Side-chain replacements in a minibinder against a Ty1/copia-type reverse transcriptase domain-containing protein

The target is a Ty1/copia-type reverse transcriptase domain-containing protein from Pentapetalae, possibly just one domain of it: MVEEGMCGKHRQPKIRRWDILSQLHREFAMTDLRHLSFFLGISVTTLPGGLFLSQEKYALDIISCARMDQCNPVATPVDFNTKLSATAGPKVQDPTLYRSLAGALQYLTFTRPDISYAVQQICLFMHNPREPHLHALKRIIRYIRGTAHLGLHLHRSSSHSLMAYTDADWGGCPDTR

The starting design is a 63-residue minibinder: MKYKVKIEFPGPNGKVVIEFEKEADDIDELLKAAEKHLKSTGYFNENQIILIKFVIRYLYKNS

Structure prediction before any mutation:
Amino acid sequence: MVEEGMCGKHRQPKIRRWDILSQLHREFAMTDLRHLSFFLGISVTTLPGGLFLSQEKYALDIISCARMDQCNPVATPVDFNTKLSATAGPKVQDPTLYRSLAGALQYLTFTRPDISYAVQQICLFMHNPREPHLHALKRIIRYIRGTAHLGLHLHRSSSHSLMAYTDADWGGCPDTR
Amino acid sequence: MKYKVKIEFPGPNGKVVIEFEKEADDIDELLKAAEKHLKSTGYFNENQIILIKFVIRYLYKNS
């Protein structure tokens, strides 16, 4: 109770999907992107021809709320061979904390598309979370713990020759097999 | 006008790179095509696409 109260106090942005749409259409005339930082809590770094969007401080706050500052990181946000069941395992002791952390992780996906699937899966169980669901949620946090400084780069593309290698490689894979 | 966009973010197997180009008469045509492409990748939900479109508009409005 006490730890959940401290973590849920006022650290989370009071932003919902509708608020985000409204803020973007009304507030950002696009002459100064520092308003993204003020209204959305997204750090914006300008680069020649591009931008870097990140939420390192927000990620660290999530880790602290979960009491996982000292956790061992993992390399992937999802255990490849685990499927979550709505009914397997004991109910979590603190479903309010589960929902708070899940909501915060949803917001982190703005700059972390790599966790979007994992977060979507654990959000399916927000109404009645069970211990396996909390374990999966904590794995996402362990992944974030090792990658908190990363984010989303957007830029105007350079030469088309470089682009041809990137998308094709992803789907086509390599090289040999 | 030919528009080119490159998006990079981390992935479990290394950096993910998504690239997109479109010949369009204005930015609104580019953003419509970008939304379609971003949805097809499977990486992005609606809110992420809204943010990405917002940033694309900024990148080209200030160039």

The site has two parts. The binder's first strand forms backbone hydrogen bonds with target His153, His155 and Ser157. Its second helix lies along a largely hydrophobic surface that includes target Phe28, Leu33, Leu36, Leu51, Phe110 and Leu154. Every structure and binding outcome described here is computed, not measured.

The first design makes the replacement K6R in the binder's first strand, where Lys6 pairs with the backbone of target His155 and rests against His155 and Ser157. The change is predicted to be tolerated, with no clear gain, and is not kept. Arg6 preserves the hydrogen bond and leans toward target Leu162, as befits a contact made through the main chain.

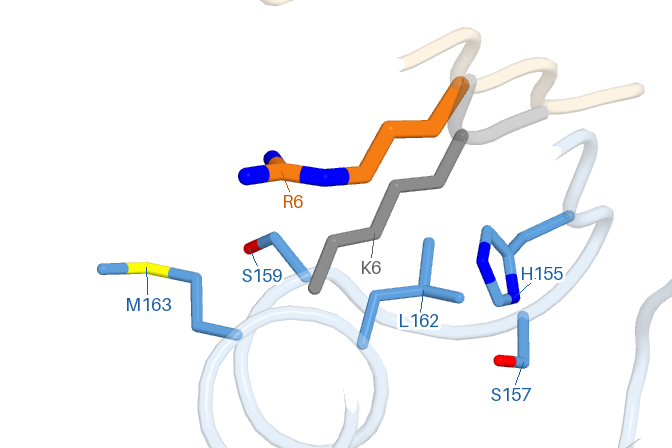
K6R near target His155, Ser157 and Leu162, with the old side chain in gray, the new one in orange and target residues in blue. The close-ups each come from a single predicted structure, whose polar contacts are dashed; the text counts only contacts that most of the models share.

Next comes E19I/F54P/Y58F. Binder Glu19 only grazes target Met163 and Ala164, while in the second helix Phe54 contacts target Phe28, Met30 and Leu36, and Tyr58 contacts Thr31, Leu33 and Leu51. This design comes out far behind in the prediction, with no reliable bound arrangement. A helix-breaking proline is the likeliest cause, though the replacements are not separated here.

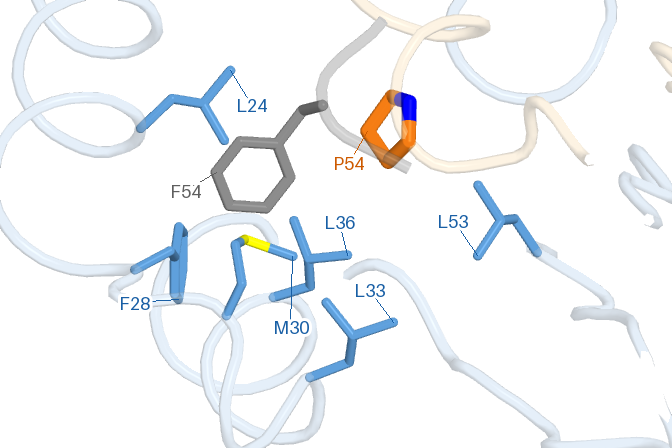
F54P overlaid on the earlier pose, with target Phe28, Met30 and Leu36.

Y43A/L51P/F54Y changes binder Tyr43, a loop residue that brushes target Pro113 and Ser116, binder Leu51, which lies against target Ile42 and Phe110, and again Phe54 in its hydrophobic patch. The combination is predicted to be severely damaging, and no convincing complex forms. Proline may disrupt the helix, and the hydroxyl of Tyr54 may suit its nonpolar surroundings poorly, but neither can be singled out.

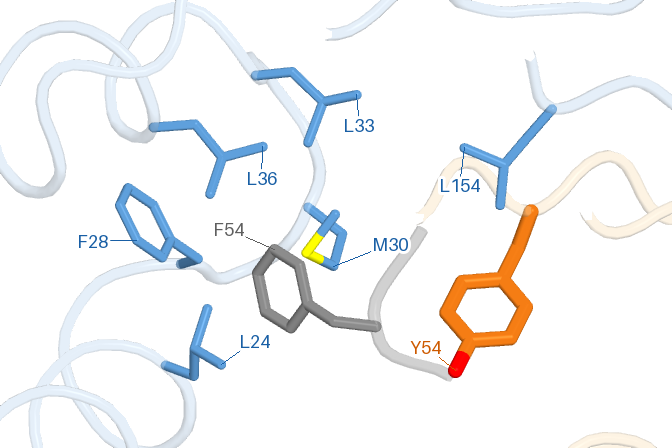
F54Y overlaid on the earlier pose, with target Leu24, Phe28, Met30 and Leu36.

V55F enlarges a residue of the binder's second helix that touches target Leu51 and Leu154. It comes out about level in the prediction and is not adopted. The ring reaches target Leu33, Leu36, Val44, Leu51 and Leu53, but binder Ile50 loses target Leu21 and binder Ile52 loses target Leu154. The gains and losses may cancel.

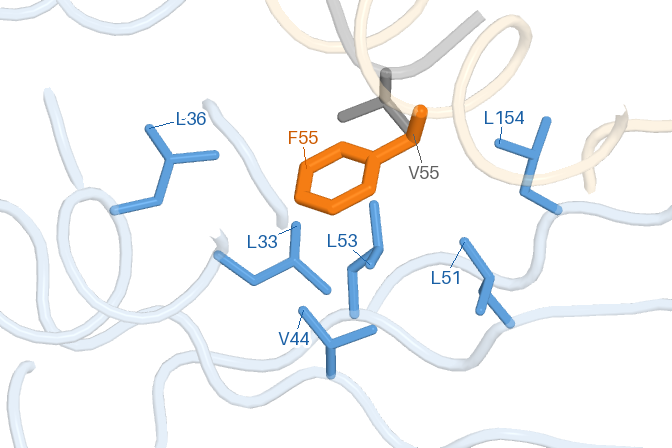
V55F among target Leu33, Leu36, Val44, Leu51 and Leu53.

E19D shortens binder Glu19, on the second strand at the fringe of target Met163 and Ala164. Predicted binding is essentially unchanged, so the starting design stands. Asp19 only skims target Ser157, and although binder Phe54 and Val55 shed some packing, the position seems to matter little.

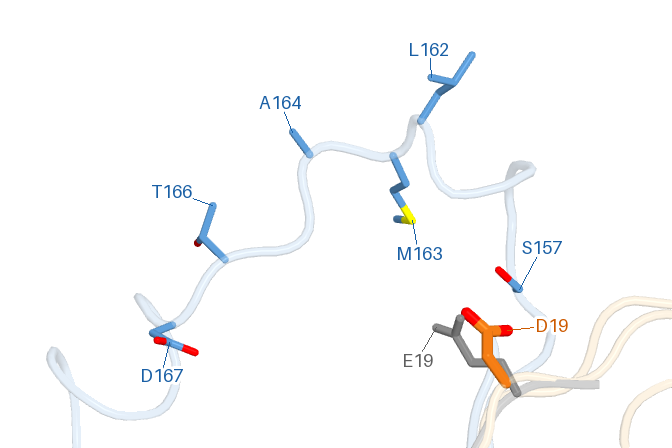
E19D near target Ser157, Met163 and Ala164.

F54I alters only binder Phe54, the neighbor of target Phe28, Met30 and Leu36. It is predicted to diminish binding sharply, leaving no dependable pose. Hydrophobicity alone appears insufficient: isoleucine is shorter, branches close to the backbone and probably cannot cover this patch as a flat ring does.

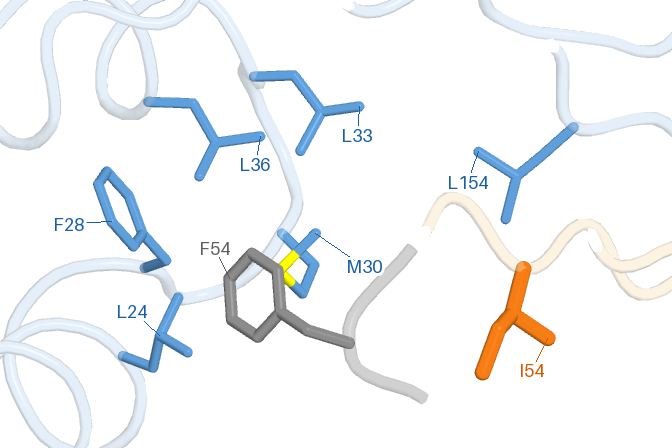
F54I overlaid on the earlier pose, with target Phe28, Met30 and Leu36.

One helical turn along, Y58H replaces the binder tyrosine that meets target Thr31, Leu33 and Leu51. The prediction treats it as neutral, and Tyr58 stays. His58 retains only Leu33, and binder Val55 loses target Leu51. That a smaller, more polar ring suffices suggests this position is less demanding than position 54.

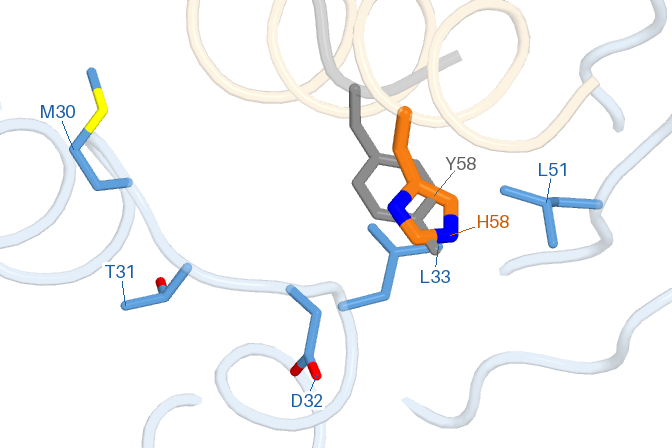
Y58H near target Thr31, Leu33 and Leu51.

K61E reverses the charge of binder Lys61, which sits near the end of the second helix without a consistent target partner. The replacement is predicted to be tolerated but brings no advantage, and is set aside. Glu61 makes only glancing contact with target Thr31, so its charge probably has little to act on.

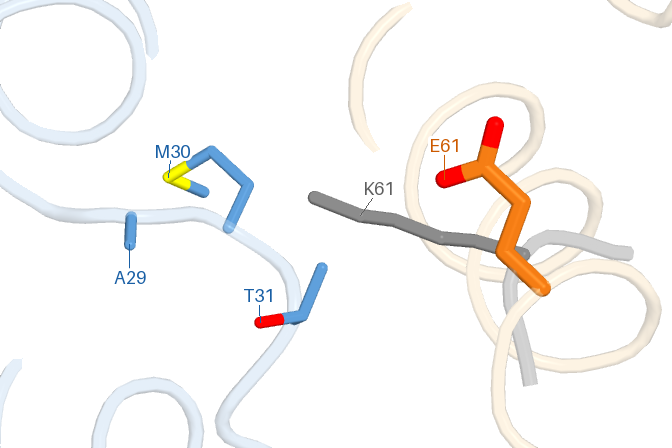
K61E near target Ala29, Met30 and Thr31.

V17Y puts a large ring on the binder's second strand, where Val17 lightly touches target Thr166. The design comes out behind in the prediction and is dropped. Tyr17 does pack against target Trp170, while binder Leu59 loses target His155. A peripheral contact may be gained at the expense of the main site, but the contacts explain the result only weakly.

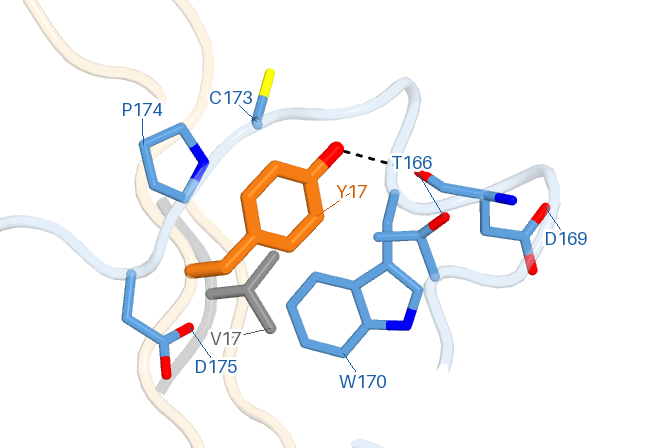
V17Y near target Thr166 and Trp170.

K2R/G11T/Y60L alters binder Lys2, which has no regular target contact, Gly11, a loop residue just within reach of target Asp114, and Tyr60, which lies against target Arg156. This set is predicted to boost binding and becomes the best design so far. Thr11 packs against Asp114, Leu60 keeps Arg156, and Arg2 brushes target Ser159. Binder Pro12, Tyr43 and Asn47 gain target Tyr143, Pro113 and Trp18, respectively, while Lys4, Ile52 and Phe54 lose some packing. Better-seated loops could explain the gain, but no single replacement can take the credit.

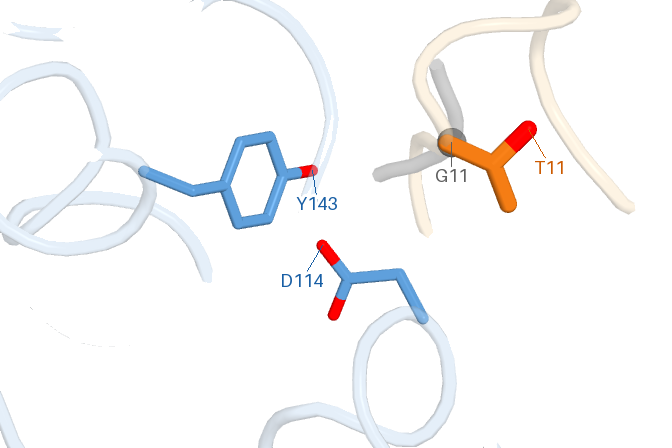
G11T near target Asp114 and Tyr143.

On this new background comes Y43F/Q48K/I52V. Binder Tyr43 rests on target Pro113, and binder Ile52 on target Leu152. Binder Gln48 hydrogen-bonds to the backbone of target Thr109 and packs against Thr109 and Phe110. The design falls far behind in the prediction and has no credible pose. Lysine cannot reproduce the paired donor and acceptor of a glutamine amide and would bring charge into the interface, a plausible cause, although the other replacements may contribute.

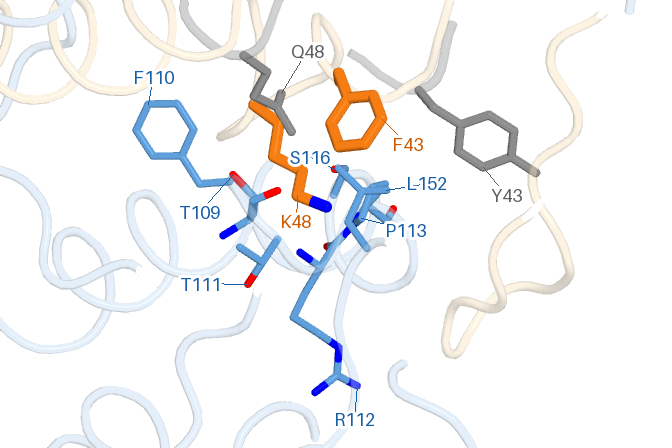
Q48K and Y43F overlaid on the earlier pose, with target Thr109, Phe110, Pro113 and Ser116.

I7R changes a residue of the binder's first strand that nestles against target Leu152 and Leu154. It is predicted to be highly damaging, and the binder finds no well-defined placement. A long, charged side chain is probably hard to bury against these leucines.

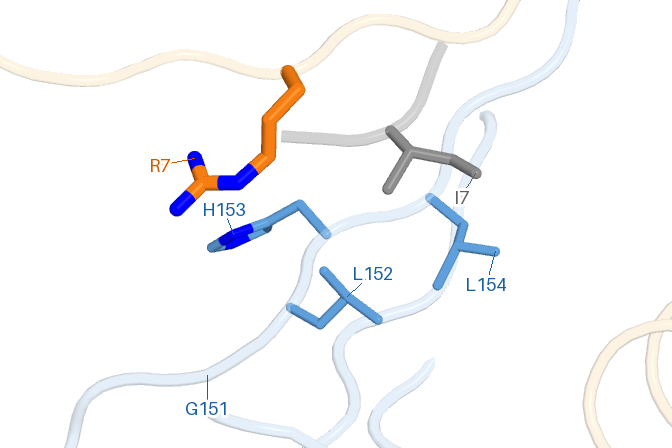
I7R overlaid on the earlier pose, with target Leu152 and Leu154.

L60N makes binder Leu60, which lies along target Arg156, small and polar. This is predicted to diminish binding, so leucine remains. Asn60 still touches Arg156 and adds a hydrogen bond to it, but binder Tyr43 loses target Pro113 and binder Leu59 loses target His155. Since tyrosine and leucine both serve here, nonpolar cover for the arginine may be worth more than a hydrogen bond that competes with water.

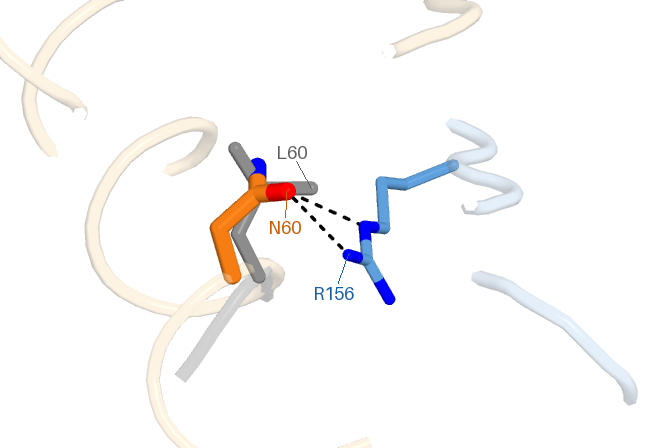
L60N beside target Arg156.

E23L replaces binder Glu23, a second-strand residue with no lasting target contact. The prediction hardly moves, and the replacement is not carried forward. Leu23 finds no stable partner either, so the added hydrophobicity apparently goes unused.

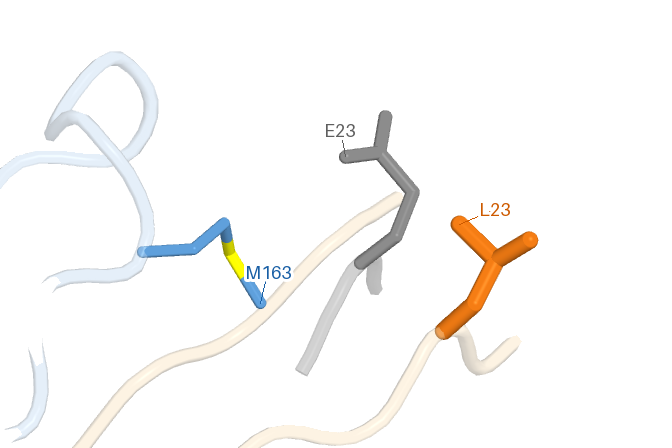
E23L with target Met163.

F9A removes a ring from the binder's first strand that packs against target Pro113 and Leu152. The design comes out ahead in the prediction and is now the best design so far. Ala9 only grazes target Pro113, Gly151 and Leu152. Binder Pro10 gains target Asp114, Gln48 gains target Pro113, and binder Leu51 gains target Leu53, while Ile7, Thr11 and Asn47 lose their contacts with target Leu152, Asp114 and Trp18. The ring may have crowded its neighbors, and its removal may let them settle more comfortably.

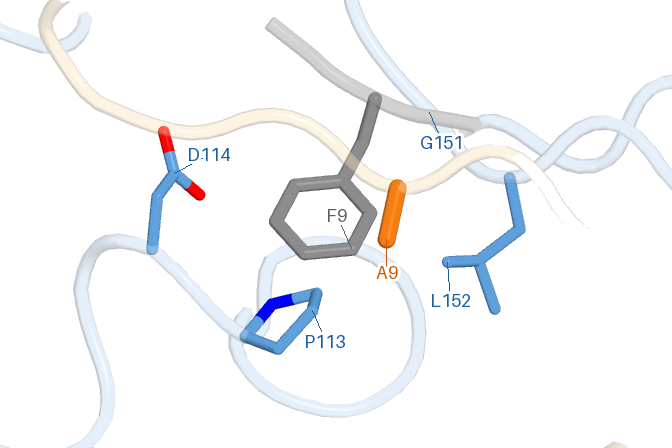
F9A near target Pro113, Gly151 and Leu152.

R2L/P12W/I18Q follows. Binder Arg2 and Ile18 have no persistent contacts in the best design so far, and binder Pro12 sits against target Pro77. The combination is predicted to be strongly damaging. The binder shifts, none of the new side chains holds onto the target, binder Tyr43 and Phe44 leave target Pro113, and binder Asn47 leaves target Phe110. Tryptophan could distort the loop, or glutamine could weaken the binder's own fold, and the two cannot be told apart.

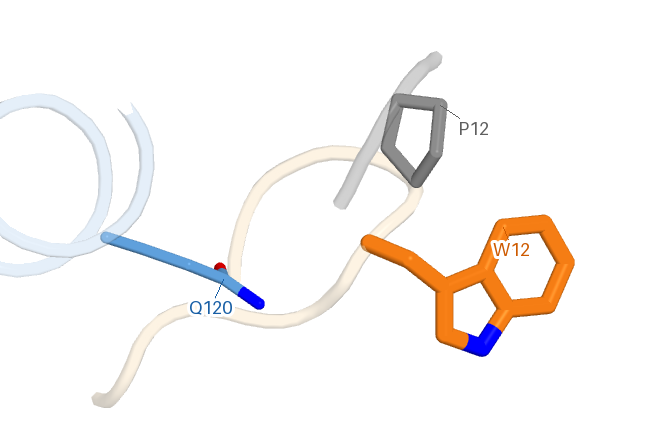
P12W near target Gln120, with the old binder overlaid on the new pose.

V55F is now made in the best design so far, where binder Val55 touches target Leu53 and Leu154. It is predicted to be advantageous and is kept. Phe55 spans target Leu36, Val44, Leu51 and Leu53. Binder Tyr43 gains a hydrogen bond to the backbone of target Asp114 and binder Ile52 gains target Leu152, though binder Leu51 and Phe54 give up some packing. The same ring was neutral in the starting design, so the intervening replacements presumably help the interface accommodate it.

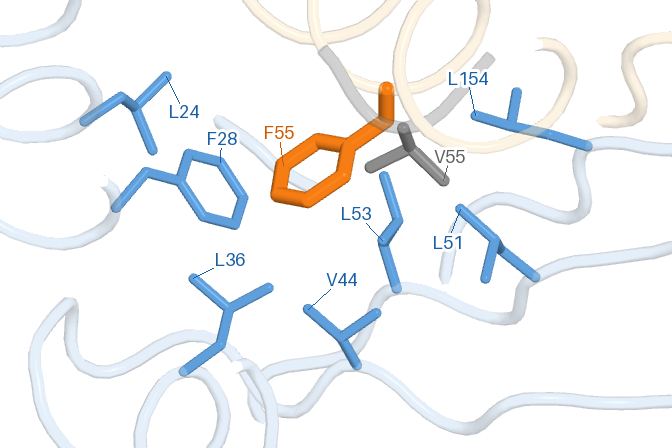
V55F among target Leu36, Val44, Leu51 and Leu53.

F55E exchanges binder Phe55, set against target Leu36, Val44, Leu51 and Leu53, for an acid. It comes out far behind in the prediction, without a trustworthy complex. Valine and phenylalanine both fit here, whereas a carboxylate would probably lose its water with nothing to compensate.

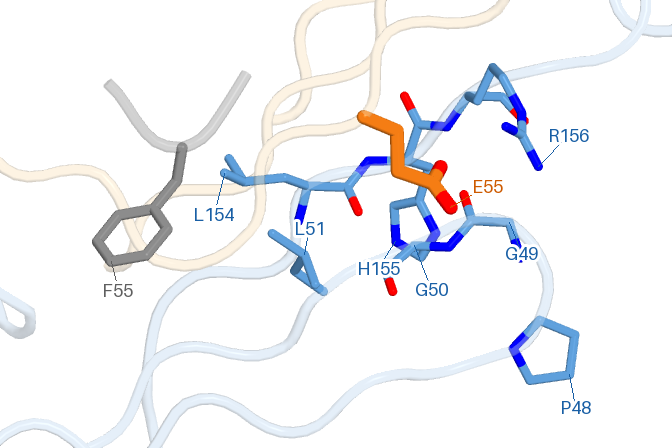
F55E overlaid on the earlier pose, with target Leu51, Leu154 and Arg156.

The best design overall carries K2R/F9A/G11T/V55F/Y60L and comes out far ahead of the start in the prediction, with a confidently modelled interface: MRYKVKIEAPTPNGKVVIEFEKEADDIDELLKAAEKHLKSTGYFNENQIILIKFFIRYLLKNS

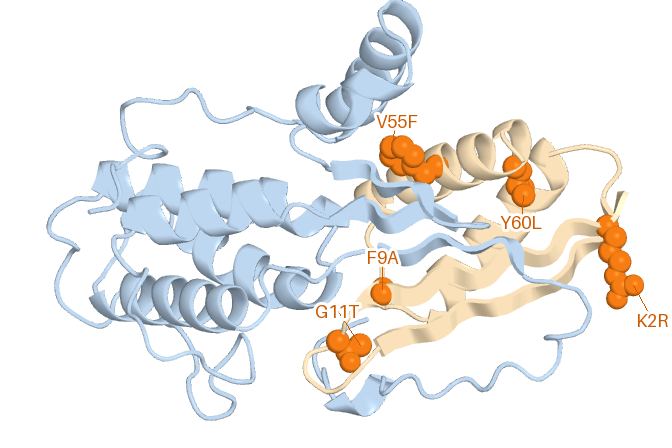
The final complex, with the target in pale blue, the binder in pale orange and the side chains that differ from the start as orange spheres.

For this target, the predictions favor an edge strand joined to a hydrophobic helix face. Binder positions 4, 6 and 8 pair through their backbones with target Ser157, His155 and His153. Between them, position 7 needs a nonpolar residue such as isoleucine against target Leu154, and just beyond, position 9 does better with alanine than with phenylalanine.

On the helix, the predictions favor phenylalanine at 54, against target Leu24 and Phe28, and a hydrophobic residue at 55, where phenylalanine helps once the other retained replacements are present. Leucine at 60 is preferred to asparagine beside target Arg156, while 58 accepts tyrosine or histidine. Binder Gln48, hydrogen-bonded to target Thr109 and Ser116, is worth preserving along with binder Pro12, Tyr43 and Leu51, though each was changed only in combination.

The predictions argue against charge at 7 or 55, isoleucine at 54, tyrosine at 17 and, less directly, proline within the helix. The single replacements at peripheral positions 19, 23 and 61 offer no predicted gain.